Single-residue changes in a minibinder against a putative dioxygenase

The target is a putative dioxygenase with this sequence: MFSHVTVGVSDLARAGRFYDALLQPLGLRQRQTQPDGGPPSLCWVRAGTSLPRFFAYMPFNGRPPSPGNGAMVAFLAETSEQVDQAHAAGLAAGGSDEGAPGPRERYGPGYYGAYLRDPDGNKLHVVHRSGPAAAG

The starting minibinder has this sequence: MTLEEELKALGADANLIKAVRALAATYERRKSLGMPSASREERQFFFAILRAQAKEQGIDRRAFDRLLERRVPQ

In silico complex, binder last:
């Protein structure tokens, strides 16, 4: 479905520390990128894959990033334990809590998720969906 | 002493305190809901992440390990 998703950040080193911590429990690793003349960026992908990619990058126009109201990137976890791990690791690395890990069954049986923001205020979701019903 | 007070006494910053409190609360909730416990391997992976943060802050490793084992539910 997605080739990639990008969020704007104001400090790549800070974003790198945050997203390395957040995404490691989910099996995502930083991918080496080649300079392309665009803004500096960092990239994560699932170990052993090329796509989809998640980018954090300095906005192309040189202005500070502005988190979109109502925009949210949701990362898929393979287990509910990975949701717990990613949420706590993100908080330790400078994120802020927007909803503790737990069942959220109004979105369907087996829906287990957490919410946080990165240090620039981008809203994030980490979710595990179990069973065939989780697809609905 | 509260978990927060114990962590402050070890020198933990606000982010590390929030993370440990969130983890402890989450494992307590999982237990009350009858959800499976984390495996030993998953638990130790997790503690390694927190230990790395504590190390950067100069927190005594043995004291931090004892605190995690005592205060974070199985």

Nothing here is measured in the laboratory; all structures and effects on binding are computational predictions.

Design 1. A22V is predicted to make binding essentially no different. Binder residue A22, in helix 2, only grazes H87 and L91 of the target. Valine reaches far enough to rest against L91, but this small hydrophobic contact brings no clear benefit, and the starting binder remains the parent sequence.

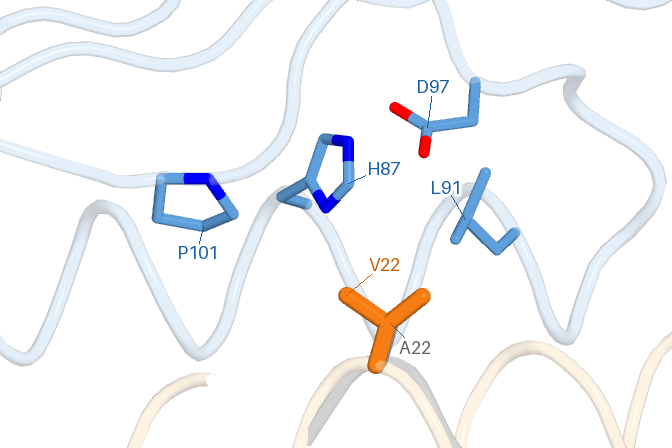
A22V beside target H87, L91, D97 and P101, with the old side chain in gray, the new one in orange and target residues in blue. Throughout, dashed lines are the polar contacts of just the one model drawn; the text follows the consensus of the predictions, so the two can differ.

Design 2. Taken on its own, N15Y appears to disfavor binding in the model. The binder's N15, also in helix 2, lies against target A92. The tyrosine variant cannot be placed with confidence, so there are no reliable contacts to explain the result. Asparagine stays.

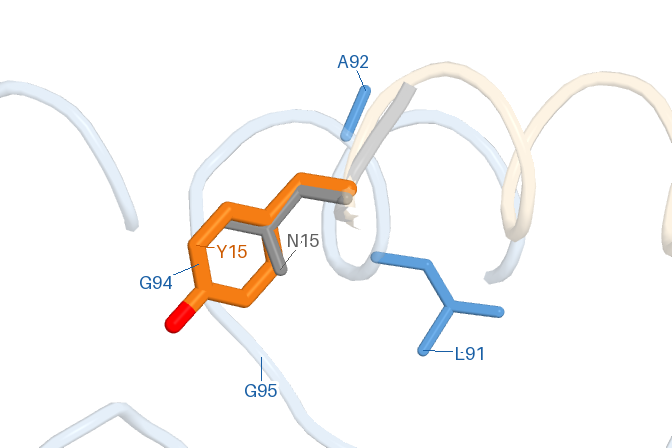
N15Y with target L91, A92, G94 and G95.

Design 3. E42S is predicted to improve binding to the target. In helix 3 of the binder, E42 presses against target E81, bringing two negative charges together. Serine keeps the backbone hydrogen bond to target Q85 and adds side-chain hydrogen bonds to both E81 and Q85. Replacing a repulsion with hydrogen bonds probably accounts for the gain. Elsewhere, binder F46 picks up target A89, while binder R30, I49 and Q53 lose their packing against E81, A89 and A92, respectively. E42S enters the parent sequence.

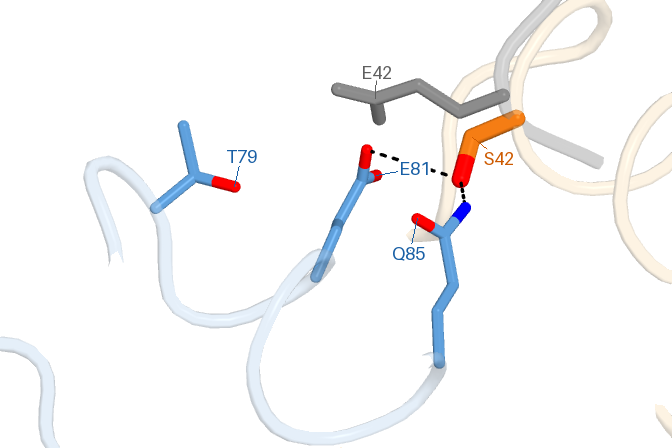
E42S with target T79, E81 and Q85.

Design 4. In comparison to the parent sequence, the binder carrying A19I shows a loss of predicted affinity. Isoleucine at this helix 2 position meets the same target residues as alanine, L91 and A92. Binder F45 and F46 gain contacts, but N15 leaves target A92, and two hydrogen bonds disappear: one from binder K18 to the backbone of target G95, and the backbone bond between binder S42 and target Q85. The larger side chain may disturb a spot that alanine already fills, and the change is dropped.

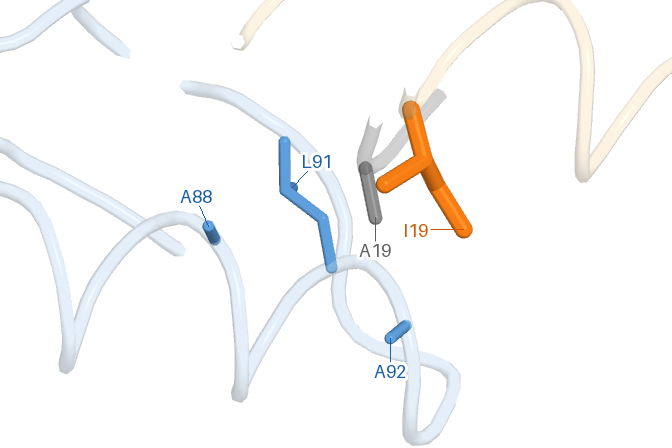
A19I with target A88, L91 and A92.

Design 5. Modelled binding to the target under N15L is impaired. Leucine lies against target G94 instead of A92, and binder Q53 regains its contact with A92. A hydrophobic side chain may be a poor substitute for the small polar amide here, where a target helix gives way to a glycine loop. The parent sequence is unchanged.

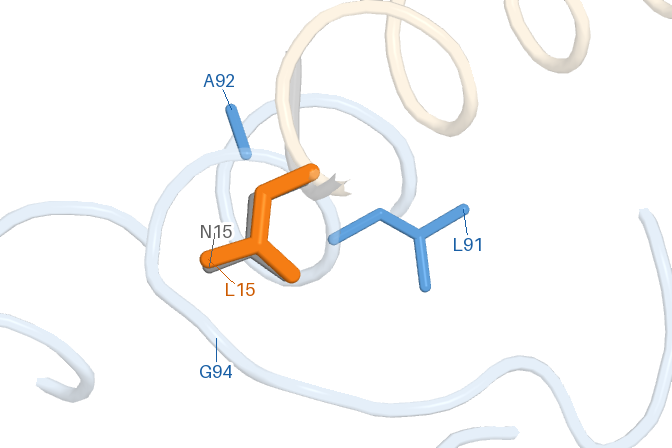
N15L with target L91, A92 and G94.

Design 6. With N15H, predicted binding weakens. Like leucine, histidine trades target A92 for G94. Binder K18 also loses its hydrogen bond to the target's G95 backbone, and binder F46 leaves A89. Polarity alone does not seem to be enough at position 15, where the ring may be too bulky to sit as asparagine does. N15 is kept.

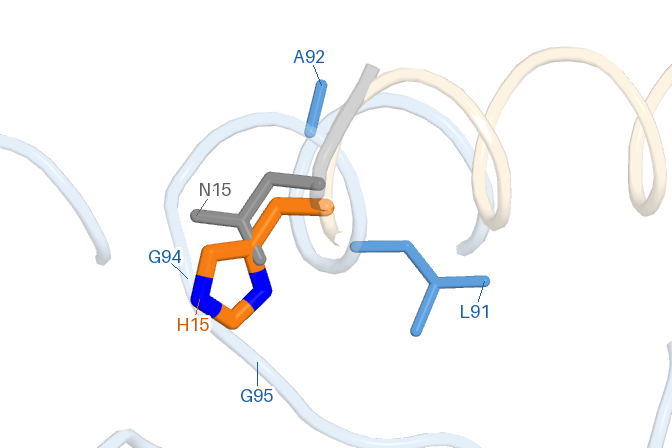
N15H with target L91, A92, G94 and G95.

Design 7. R30F makes computed binding weaker. From helix 2, binder R30 donates a hydrogen bond to target S80 and forms a salt bridge with D84. Phenylalanine can lean on D84 but can make neither polar interaction. The binder also shifts on the target: its K18 switches from G95 to S96, its T26 moves from D84 to A88, its A22 meets L91, and its N15 leaves A92. This suggests that the arginine helps hold the binder in position, and it is retained.

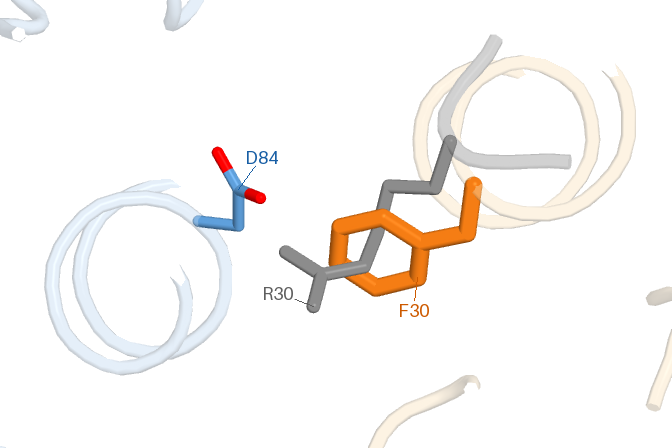
R30F with target D84, the old binder laid onto the new pose.

Design 8. Taken on its own, A38M is predicted to disfavor binding. Position 38 lies in a binder loop, and both alanine and methionine make only marginal contact with target E81. In helix 3, binder F45 gains target Q85, and F46 exchanges A89 for D84. These rearrangements do not clearly explain the loss. Alanine stays.

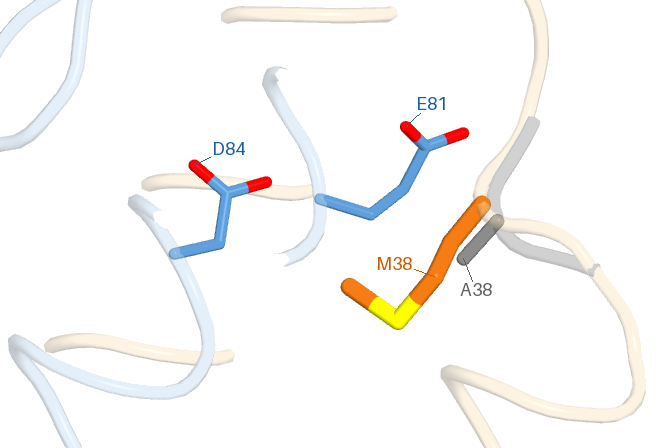
A38M with target E81 and D84.

Design 9. Q53F appears to improve binding to the target greatly in the model. In the parent sequence, this helix 3 glutamine hardly reaches target A92. Phenylalanine settles against A21, A92 and A93, whose methyl groups offer a low, nonpolar surface well suited to an aromatic ring. Covering that patch is the likely source of the gain, and binder L23 and R30 also pick up packing against target A88 and E81, respectively. The parent sequence now carries E42S/Q53F.

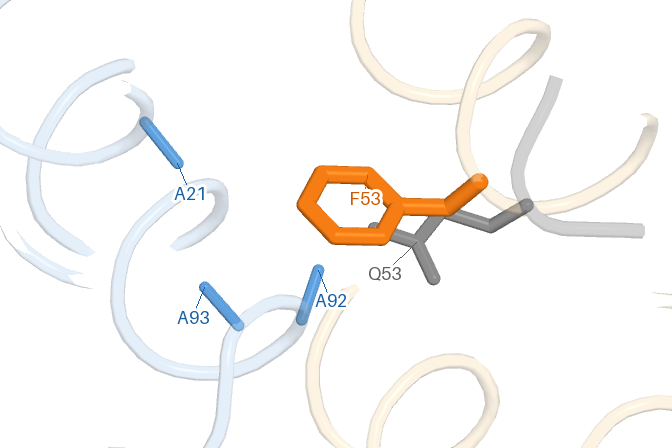
Q53F with target A21, A92 and A93.

Design 10. Compared with the new parent sequence, the binder carrying R30H shows a large loss of predicted affinity. Here the arginine forms salt bridges with both E81 and D84 of the target, along with its hydrogen bond to S80. Histidine replaces all of these with a hydrogen bond to target Y112, and packing is reshuffled at binder L23, F45, F46 and I49. Being shorter and mostly uncharged at neutral pH, histidine seems unable to serve this acidic patch, as was true of phenylalanine. R30 remains.

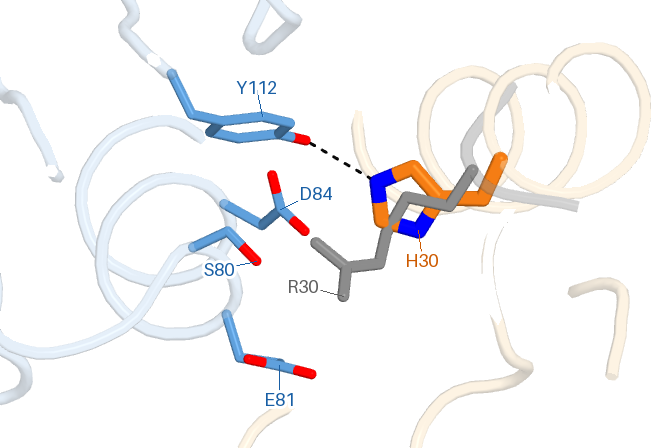
R30H with target S80, E81, D84 and Y112.

Design 11. Binding to the target under N15S is predicted to be preserved. Serine lies against target A92 just as asparagine does, and no other contact changes. Set beside the tyrosine, leucine and histidine variants, this suggests that the position suits a small polar side chain. With no clear gain, the change is not carried forward.

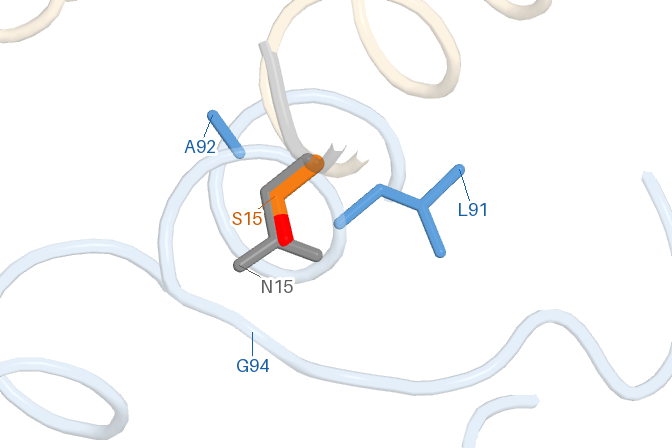
N15S with target L91, A92 and G94.

Design 12. With A22T, modelled binding weakens. Threonine turns alanine's glancing contact with target L91 into a closer one, as valine does in design 1, so the contacts alone do not separate the two outcomes. The side chains are similar in shape, and the cost may come from placing a hydroxyl beside leucine without a hydrogen-bond partner on the target. A22 is kept.

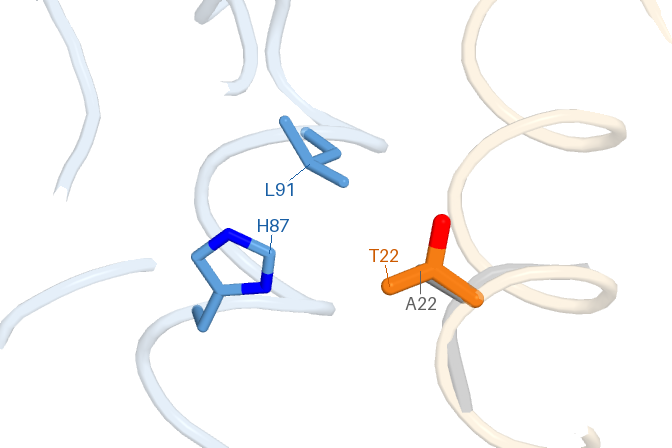
A22T with target H87 and L91.

Design 13. M35W is expected to make binding weaker. From the binder loop between helices 2 and 3, M35 rests on target Y112. Tryptophan keeps that contact and adds P103, so touching more of the target is no guarantee of a better design. The rigid ring may fit less comfortably than flexible methionine, though the contacts do not show why. Methionine stays.

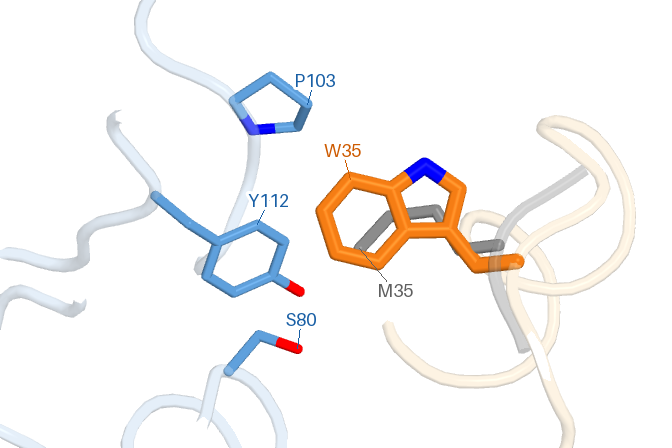
M35W with target S80, P103 and Y112.

Design 14. Taken on its own, S37K appears to be binding-neutral in the prediction. Binder S37, in the same loop, is at the very edge of contact with target E81. Lysine could in principle pair with that glutamate, but it remains just as peripheral and forms no salt bridge. The parent sequence is unchanged.

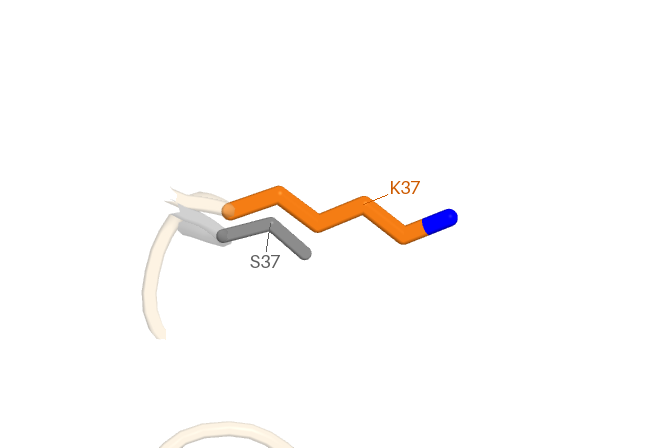
S37K, with no target residue close enough to be drawn.

Design 15. S37A is predicted to have no real effect on binding to the target. Alanine, like serine, scarcely reaches target E81. Since neither removing the hydroxyl nor adding a charge matters much, this side chain probably contributes little to the interface. Serine is retained.

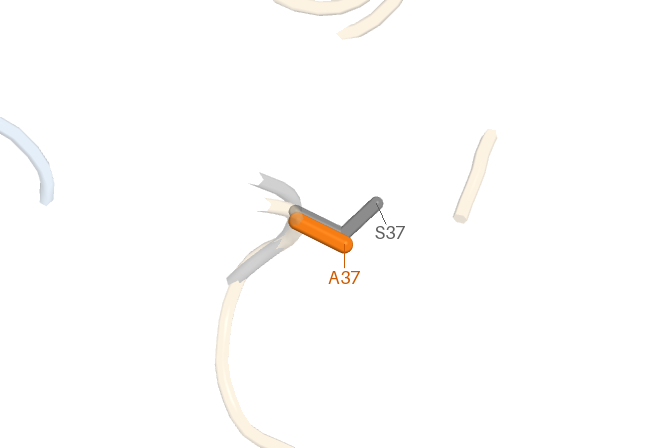
S37A, with no target residue near enough to appear.

Design 16. In comparison to the parent sequence, the binder carrying N15V shows a large loss of computed affinity. Valine still touches target A92, and binder Y27 gains a contact with target D84, so the contacts do not account for the drop. Valine is nonpolar and branches close to the backbone, which may suit this early part of helix 2 poorly. That reading agrees with a preference for small polar residues here, and N15 stays.

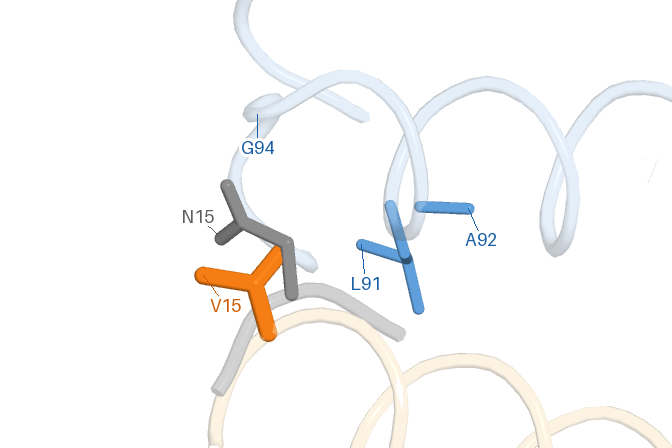
N15V with target L91, A92 and G94.

Design 17. Predicted binding to the target under F46I is improved. At this helix 3 position, isoleucine covers the same target residues as phenylalanine: Q85, A88 and A89. The difference lies with its neighbors, as binder S42, F45 and I49 gain packing against target E81, Q85 and A89, respectively, although binder R30 loses its packing against E81. The smaller side chain may let helix 3 sit more snugly on the target. F46I is carried forward.

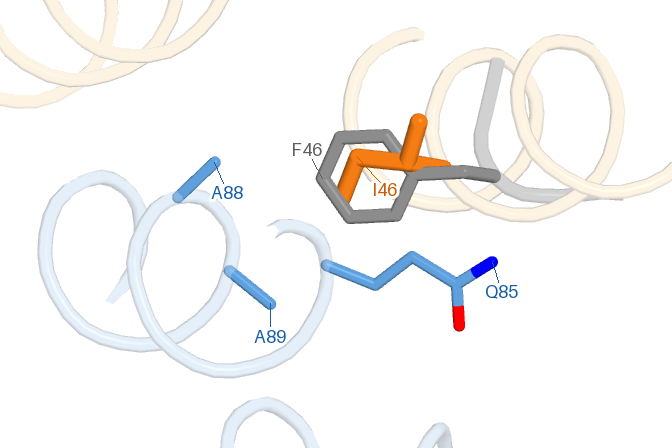
F46I with target Q85, A88 and A89.

The best design overall carries E42S/F46I/Q53F. It is predicted to bind far better than the starting minibinder, and its interface is modelled with confidence. Its sequence is: MTLEEELKALGADANLIKAVRALAATYERRKSLGMPSASRESRQFIFAILRAFAKEQGIDRRAFDRLLERRVPQ

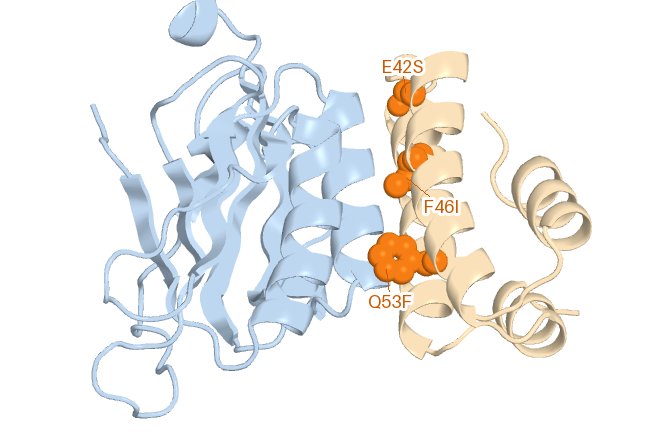
The whole final complex, with the target in pale blue, the binder in pale orange and the side chains of E42S/F46I/Q53F as orange spheres.

The predictions favor a binder that lays helices 2 and 3 along the target helix running from S80 to A93, matching its nonpolar end and its acidic end with different chemistry. At the nonpolar end, the largest gain comes from phenylalanine at binder position 53, over target A21, A92 and A93. Toward the middle, isoleucine is preferred to phenylalanine at position 46, against target Q85, A88 and A89. Binder F45 and I49 extend this hydrophobic face to target Q24 and P25, while binder L23, T26 and L33 meet A88, P101 and P103, and K18 bonds to the G95 backbone. These supporting positions are not varied, so their preferences are unknown.

At the acidic end, the predictions favor arginine at binder position 30, where it reaches target S80 and D84, and a small, neutral hydrogen-bonding residue such as serine at position 42, beside target E81 and Q85. Elsewhere on the binder, they favor asparagine or serine at 15, alanine at 19, alanine or valine at 22, and methionine at 35, while position 37 tolerates both replacements tried. They argue against a negative charge facing target E81, a ring in place of binder R30, bulky or nonpolar side chains at 15, threonine at 22, and extra bulk at 19, 35 or 38.